Fitting a nanobody to a PqqD family protein

How do you cover a surface that is greasy in one place and charged right next door? That is the problem posed by this site on a PqqD family protein from Leptolyngbya. Its strands display aliphatic and aromatic side chains beside an arginine and acidic groups. A binder has to bury the nonpolar parts without leaving a charge cut off from both water and a partner.

Here is the target: MLKHPQITLTDSLLNQQKYQIADDVLYRQVDTEAILLSISGGAYYSLNETSIYIWDALKNQQPLASAVDRILDEYDVERTQVLTDLQQVLQDLSAYGLISPVNLE

And here is our starting nanobody: QVQLQESGGGLVQAGGSLRLSCKASGITVSDYLMTWYRQAPGKERELVALIYGDYPPLTVDSVKGRFTISRDNVQNTVYLEMNNLKPEDTAVYYCNAWHVETGDDYWGQGTQVTVSS

Every structure and binding effect we discuss is computed, and none is measured. Residues are numbered sequentially along each chain, without an antibody numbering scheme.

At the outset, the binder's framework lies against the target's Val30 to Ile35, and its CDR2 loop meets target Leu37, Ile39, Gly42 and Tyr44. Its CDR3 reaches target Leu26 and Arg28. Each mutant is made from, and compared with, the best design so far, which we call the working design. All substitutions are in the binder.

1. We begin in CDR1 with leucine 33 to aspartate, which is predicted to bind more weakly. Both side chains only graze the target's Leu37. The contacts say little here, but a carboxylate beside a nonpolar group probably gives up water and gets nothing back.

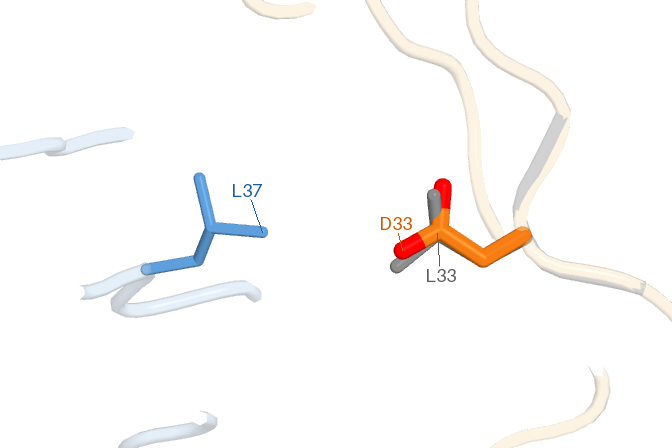
Leucine 33 to aspartate near target Leu37, with the old binder laid onto the new pose, the old side chain gray, the new one orange and the target blue. Dashes in these pictures mark polar contacts in a single prediction; the text follows the consensus of the predictions, so the two can differ.

2. Proline 56 to methionine, in CDR2, ranks about level with the working design. The proline has no steady contact, while the methionine makes a backbone hydrogen bond to target Tyr44. Meanwhile the binder's Tyr55 stops packing on target Ile39, so gain and loss may cancel. We keep the proline.

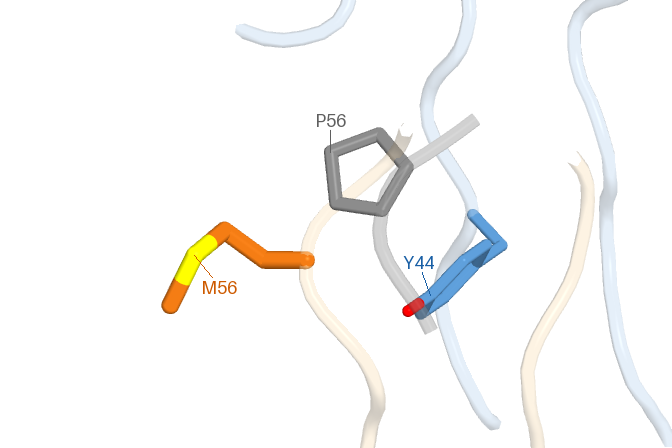
Proline 56 to methionine, with target Tyr44.

3. In CDR3, aspartate 105 to alanine is expected to reduce affinity. The aspartate forms a salt bridge with the target's Arg28, which the alanine's methyl group hardly reaches. Losing that charge pair is the likely cost.

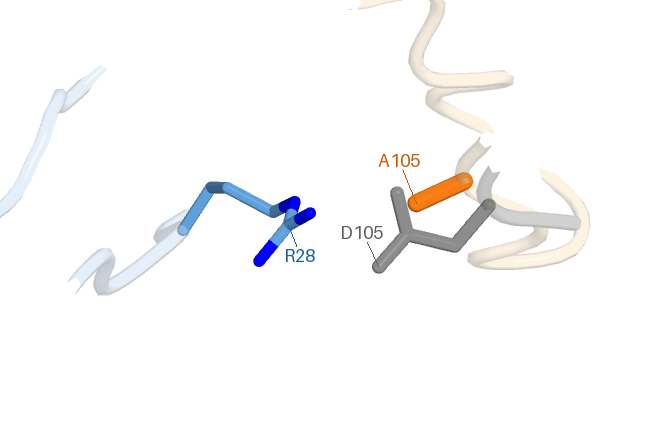
Aspartate 105 to alanine, with target Arg28.

4. Aspartate 105 to lysine is far less likely to bind, by the model. The salt bridge goes, and no reliable pose emerges, so we have no new contacts to read. A positive charge facing target Arg28 presumably turns attraction into repulsion.

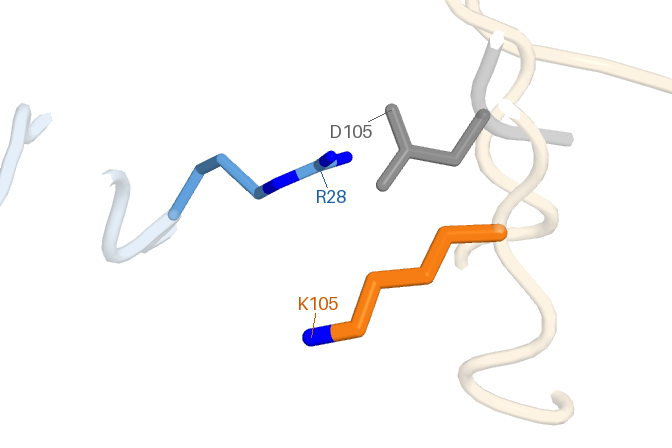
Aspartate 105 to lysine, with target Arg28.

5. Back in CDR2, tyrosine 55 to glutamate leaves predicted affinity about where it was. The tyrosine packs on target Ile39 and Gly42 and hydrogen-bonds to the Ile39 backbone. The glutamate lies against Gly42 and Tyr44 instead, and the binder's Tyr52 gains a backbone hydrogen bond to that same Tyr44. It looks like an even trade, and we do not adopt it.

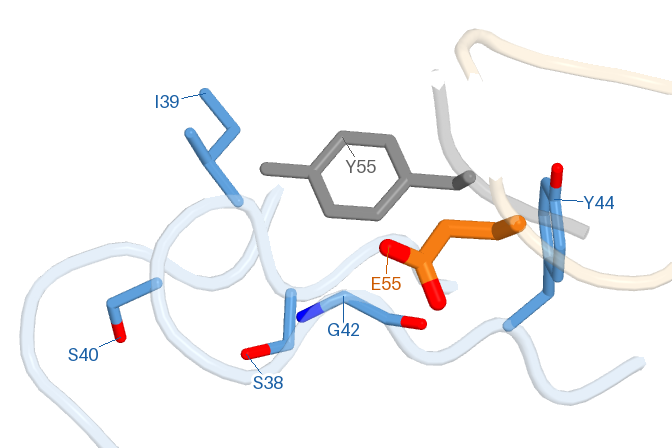
Tyrosine 55 to glutamate, with target Ser38, Ile39, Ser40, Gly42 and Tyr44.

6. Leucine 33 to phenylalanine, together with proline 57 to isoleucine in CDR2, performs about the same in silico. The phenyl ring packs on target Ile35 and Leu37, where leucine only brushed Leu37. The isoleucine just reaches target Tyr44, but the binder's Arg45 loses its packing on target Val30. The pair is tolerated, and we leave it behind.

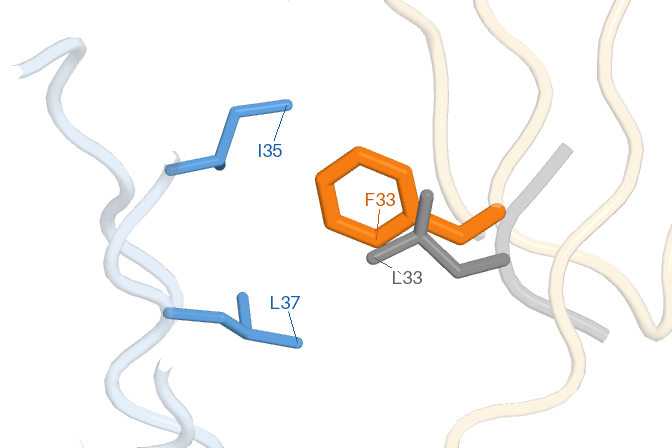
Leucine 33 to phenylalanine, with target Ile35 and Leu37.

7. Leucine 33 to threonine, with leucine 58 to aspartate in CDR2, ranks lower. Threonine still skims target Leu37, and aspartate still packs on target Tyr44, so the contacts offer no clear explanation. Both substitutions remove nonpolar surface, and we cannot tell which is responsible.

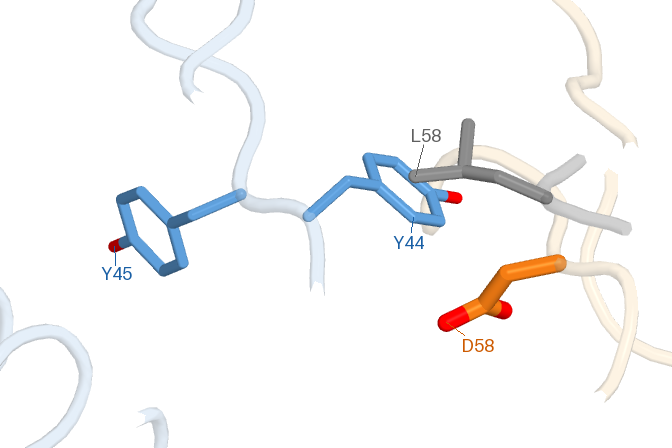
Leucine 58 to aspartate, with target Tyr44 and Tyr45.

8. With leucine 33 to lysine, the nanobody is predicted to bind much more weakly. The light touch on target Leu37 gives way to a complex that cannot be placed with confidence. Since either sign of charge fares poorly, while the mutant carrying phenylalanine holds level, we infer that this position prefers a nonpolar side chain.

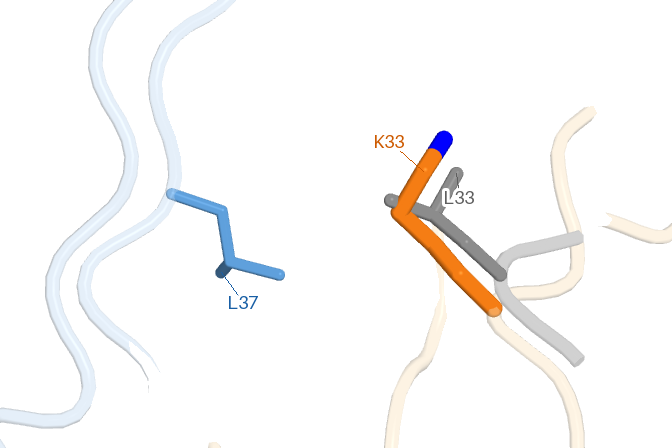
Leucine 33 to lysine, with target Leu37.

9. Leucine 58 to glutamate is expected to enhance affinity, and it joins the working design. Old and new side chains both pack on target Tyr44. The binder's Leu50 gains packing there too, but it also does so in several mutants that bring no benefit, and binder Tyr55 lets go of target Ile39. The contacts leave this gain unexplained. Perhaps glutamate, longer than aspartate, can rest its methylenes on the ring while keeping its charge in water.

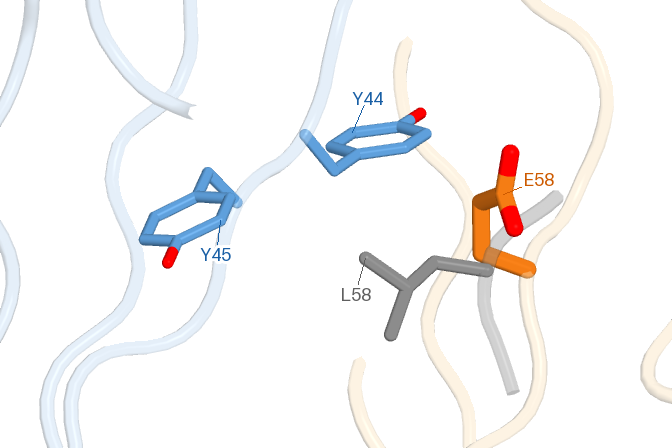
Leucine 58 to glutamate, with target Tyr44 and Tyr45.

10. Leucine 50 to tyrosine, also in CDR2, is predicted to bind more tightly, and we carry it forward. The tyrosine keeps leucine's packing on target Ile35 and Tyr44, extends to Ser46 and hydrogen-bonds to that residue's backbone. Around it, the binder's Leu33 settles onto target Ile35 and Tyr44, and binder Tyr52 also reaches Tyr44. A ring with a polar tip seems to suit a greasy patch edged by exposed backbone.

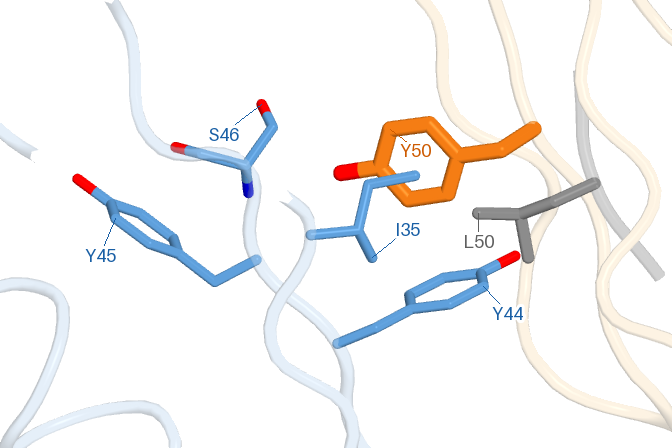
Leucine 50 to tyrosine, with target Ile35, Tyr44, Tyr45 and Ser46.

11. Tyrosine 55 to histidine underperforms by a wide margin in silico. In the current working design, the tyrosine covers target Leu37, Gly42, Ala43 and Tyr44 and hydrogen-bonds to the Ser38 backbone. Histidine keeps only Gly42 and Tyr44, and the binder's Leu33 comes off Tyr44. The smaller, more polar ring may cover this patch poorly. Glutamate was tolerated here, but before positions 50 and 58 changed.

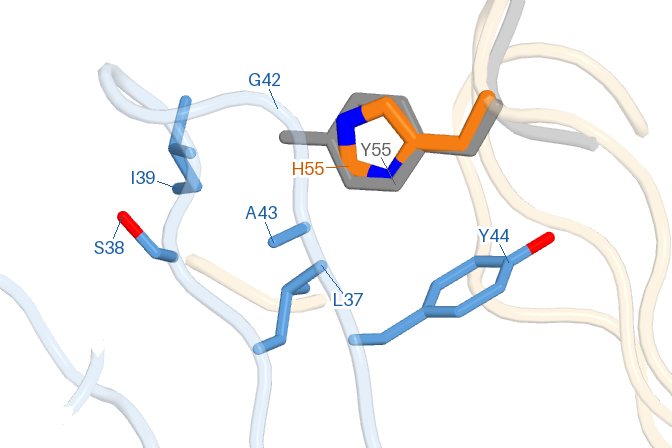
Tyrosine 55 to histidine, with target Leu37, Ser38, Ile39, Gly42, Ala43 and Tyr44.

12. Tyrosine 52 to leucine, in the same loop, ranks far lower. The tyrosine spans target Leu37, Ile39 and Tyr44, whereas leucine reaches only Ile39. Its neighbors suffer too: binder Leu33 leaves target Tyr44, and binder Tyr55 loses target Leu37 and the bond to Ser38. Tyr52 appears to brace the side chains around it.

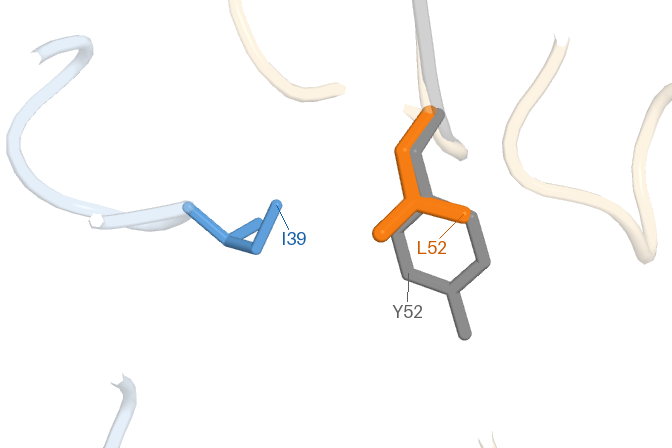
Tyrosine 52 to leucine near target Ile39, with the old binder laid onto the new pose.

13. For proline 56 to phenylalanine, the model makes binding much less likely. By now the proline has a backbone hydrogen bond to target Tyr44, while phenylalanine finds no lasting contact. The pose shifts, taking binder Leu33 off target Ile35 and Tyr44 and breaking the backbone bond from binder Leu47 to target Glu33. Methionine was tolerated earlier, so the trouble may be a bulky, rigid ring in a more closely fitted loop.

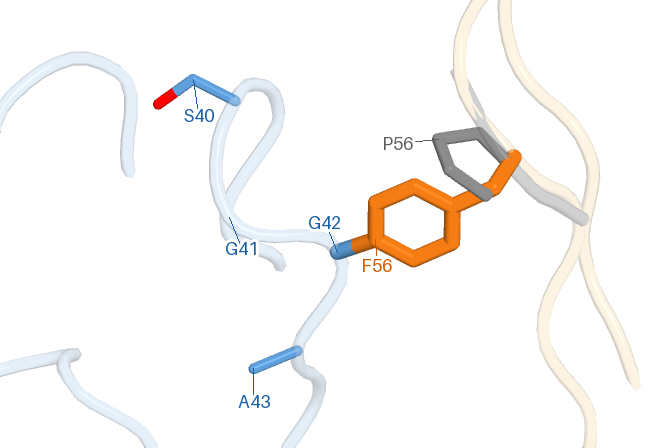
Proline 56 to phenylalanine near target Ser40, Gly41, Gly42 and Ala43, with the old binder laid onto the new pose.

14. Tyrosine 50 to phenylalanine, combined with tyrosine 52 to phenylalanine, is expected to reduce affinity sharply. Only the hydroxyls are removed, yet the binder moves. Its Phe50 abandons target Ile35, Tyr44 and Ser46, hydrogen bond included, for Leu37 and Ile39, and its Phe52 retains only Ile39. The bond to Ser46 may hold the loop in register, though this pair cannot separate the two substitutions.

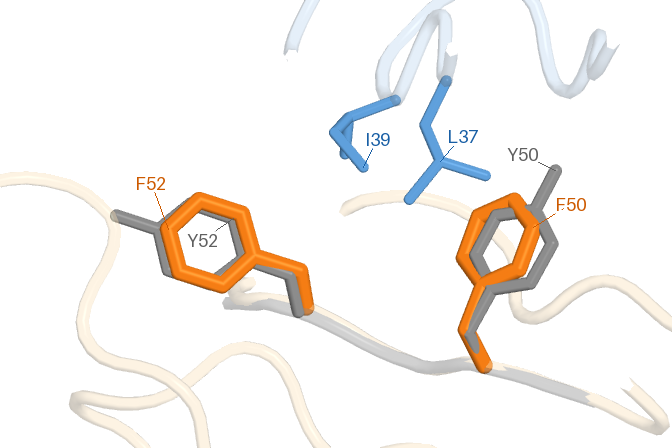
Tyrosines 50 and 52 to phenylalanine near target Leu37 and Ile39, with the old binder laid onto the new pose.

15. Tyrosine 50 to tryptophan is predicted to bind more weakly. Again the pose shifts, and the indole lies on target Leu37, Gly42, Ala43 and Tyr44, away from Ile35 and Ser46. The backbone bond between binder Leu47 and target Glu33 is lost as well. A larger ring apparently cannot replace tyrosine's shape and well-placed hydroxyl.

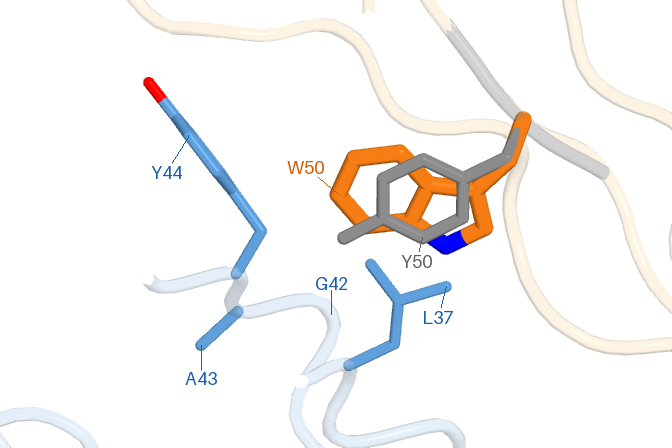
Tyrosine 50 to tryptophan near target Leu37, Gly42, Ala43 and Tyr44, with the old binder laid onto the new pose.

16. Tyrosine 55 to glycine ranks much lower. All the tyrosine's packing disappears, along with its bond to target Ser38. The binder repositions, its Leu33 and Tyr50 both leave target Ile35, and Tyr50 stops packing on Ser46. Lost surface and a floppier loop could both contribute.

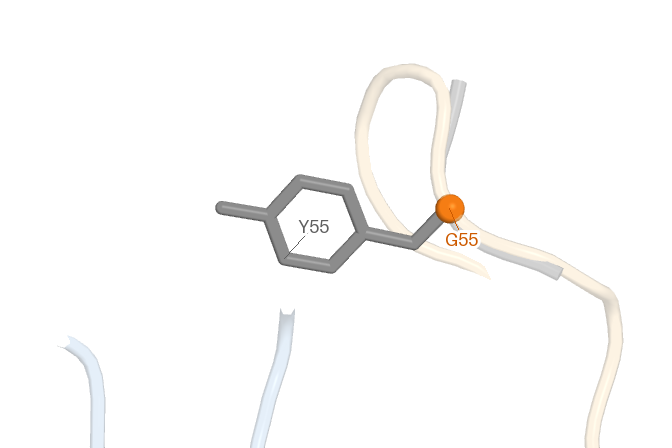
Tyrosine 55 to glycine, with no target residue near enough to be drawn.

17. Tyrosine 55 to leucine, with histidine 99 to aspartate in CDR3, outperforms the working design in silico, and we keep both. Leucine gives up target Leu37 and the Ser38 bond but holds Gly42, Ala43 and Tyr44. Position 99 makes no steady contact before or after, although the adjacent binder Val100 moves from target Leu26 to Ile39. Leucine may cover the patch better than histidine or glycine, and the aspartate may reshape CDR3, but we cannot credit either alone.

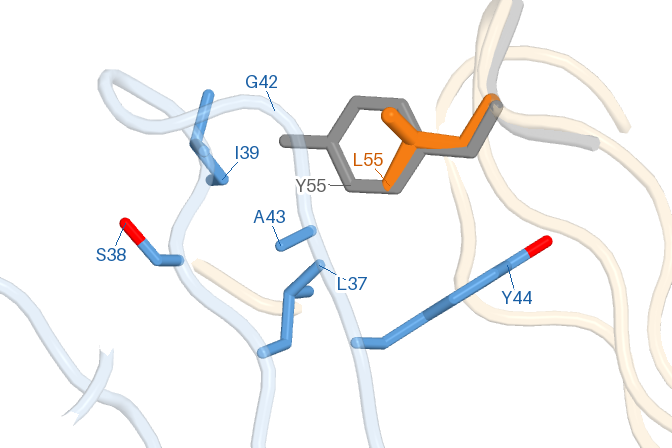
Tyrosine 55 to leucine, with target Leu37, Ser38, Ile39, Gly42, Ala43 and Tyr44.

18. Aspartate 105 to asparagine is predicted to bind far more weakly. The amide is nearly the same size and still hydrogen-bonds to target Arg28, but the salt bridge is gone. Taken with alanine and lysine, this points to the negative charge itself as what matters.

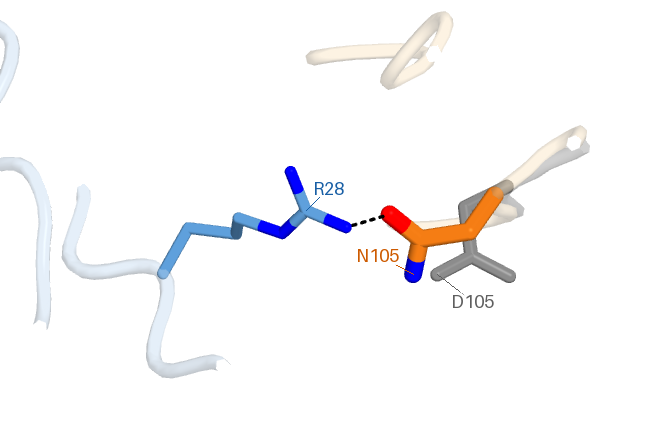
Aspartate 105 to asparagine, with target Arg28.

The best design overall is therefore mutant 17, which carries leucine 50 to tyrosine, tyrosine 55 to leucine, leucine 58 to glutamate and histidine 99 to aspartate. It ranks far higher than the start, and its interface is modelled with confidence.

Here is its sequence: QVQLQESGGGLVQAGGSLRLSCKASGITVSDYLMTWYRQAPGKERELVAYIYGDLPPETVDSVKGRFTISRDNVQNTVYLEMNNLKPEDTAVYYCNAWDVETGDDYWGQGTQVTVSS

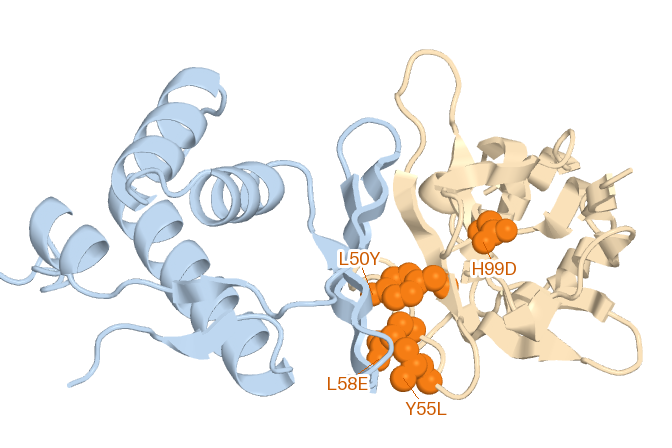
The whole final complex, with the target pale blue, the binder pale orange and the side chains that differ from the start as orange spheres.

So what does this target want? At its Arg28, the predictions favor a negative charge, supplied by binder Asp105, with binder Trp98 packed alongside. Across target Ile35, Leu37, Ile39 and Tyr44, they favor a fitted cluster: a nonpolar side chain at binder position 33, tyrosine at 50 to reach the target's Ser46 backbone, and tyrosine at 52. Around target Gly42 to Tyr44, they favor binder Leu55, tested only together with Asp99, along with Pro56 and Glu58.

The binder's framework completes the modelled interface, though we have not varied it. Its Tyr37 and Trp107 pack on target Val30, its Arg45 pairs with target Asp31, and its Leu47 makes a backbone bond to target Glu33.

The predictions argue against a charge at binder position 33, a neutral or positive residue at 105, leucine at 52, histidine or glycine at 55, and phenylalanine at 56. They also disfavor tryptophan at 50 and stripping the hydroxyls from 50 and 52 together. Above all, they favor side chains that keep the charge pair intact and the nonpolar cluster in register.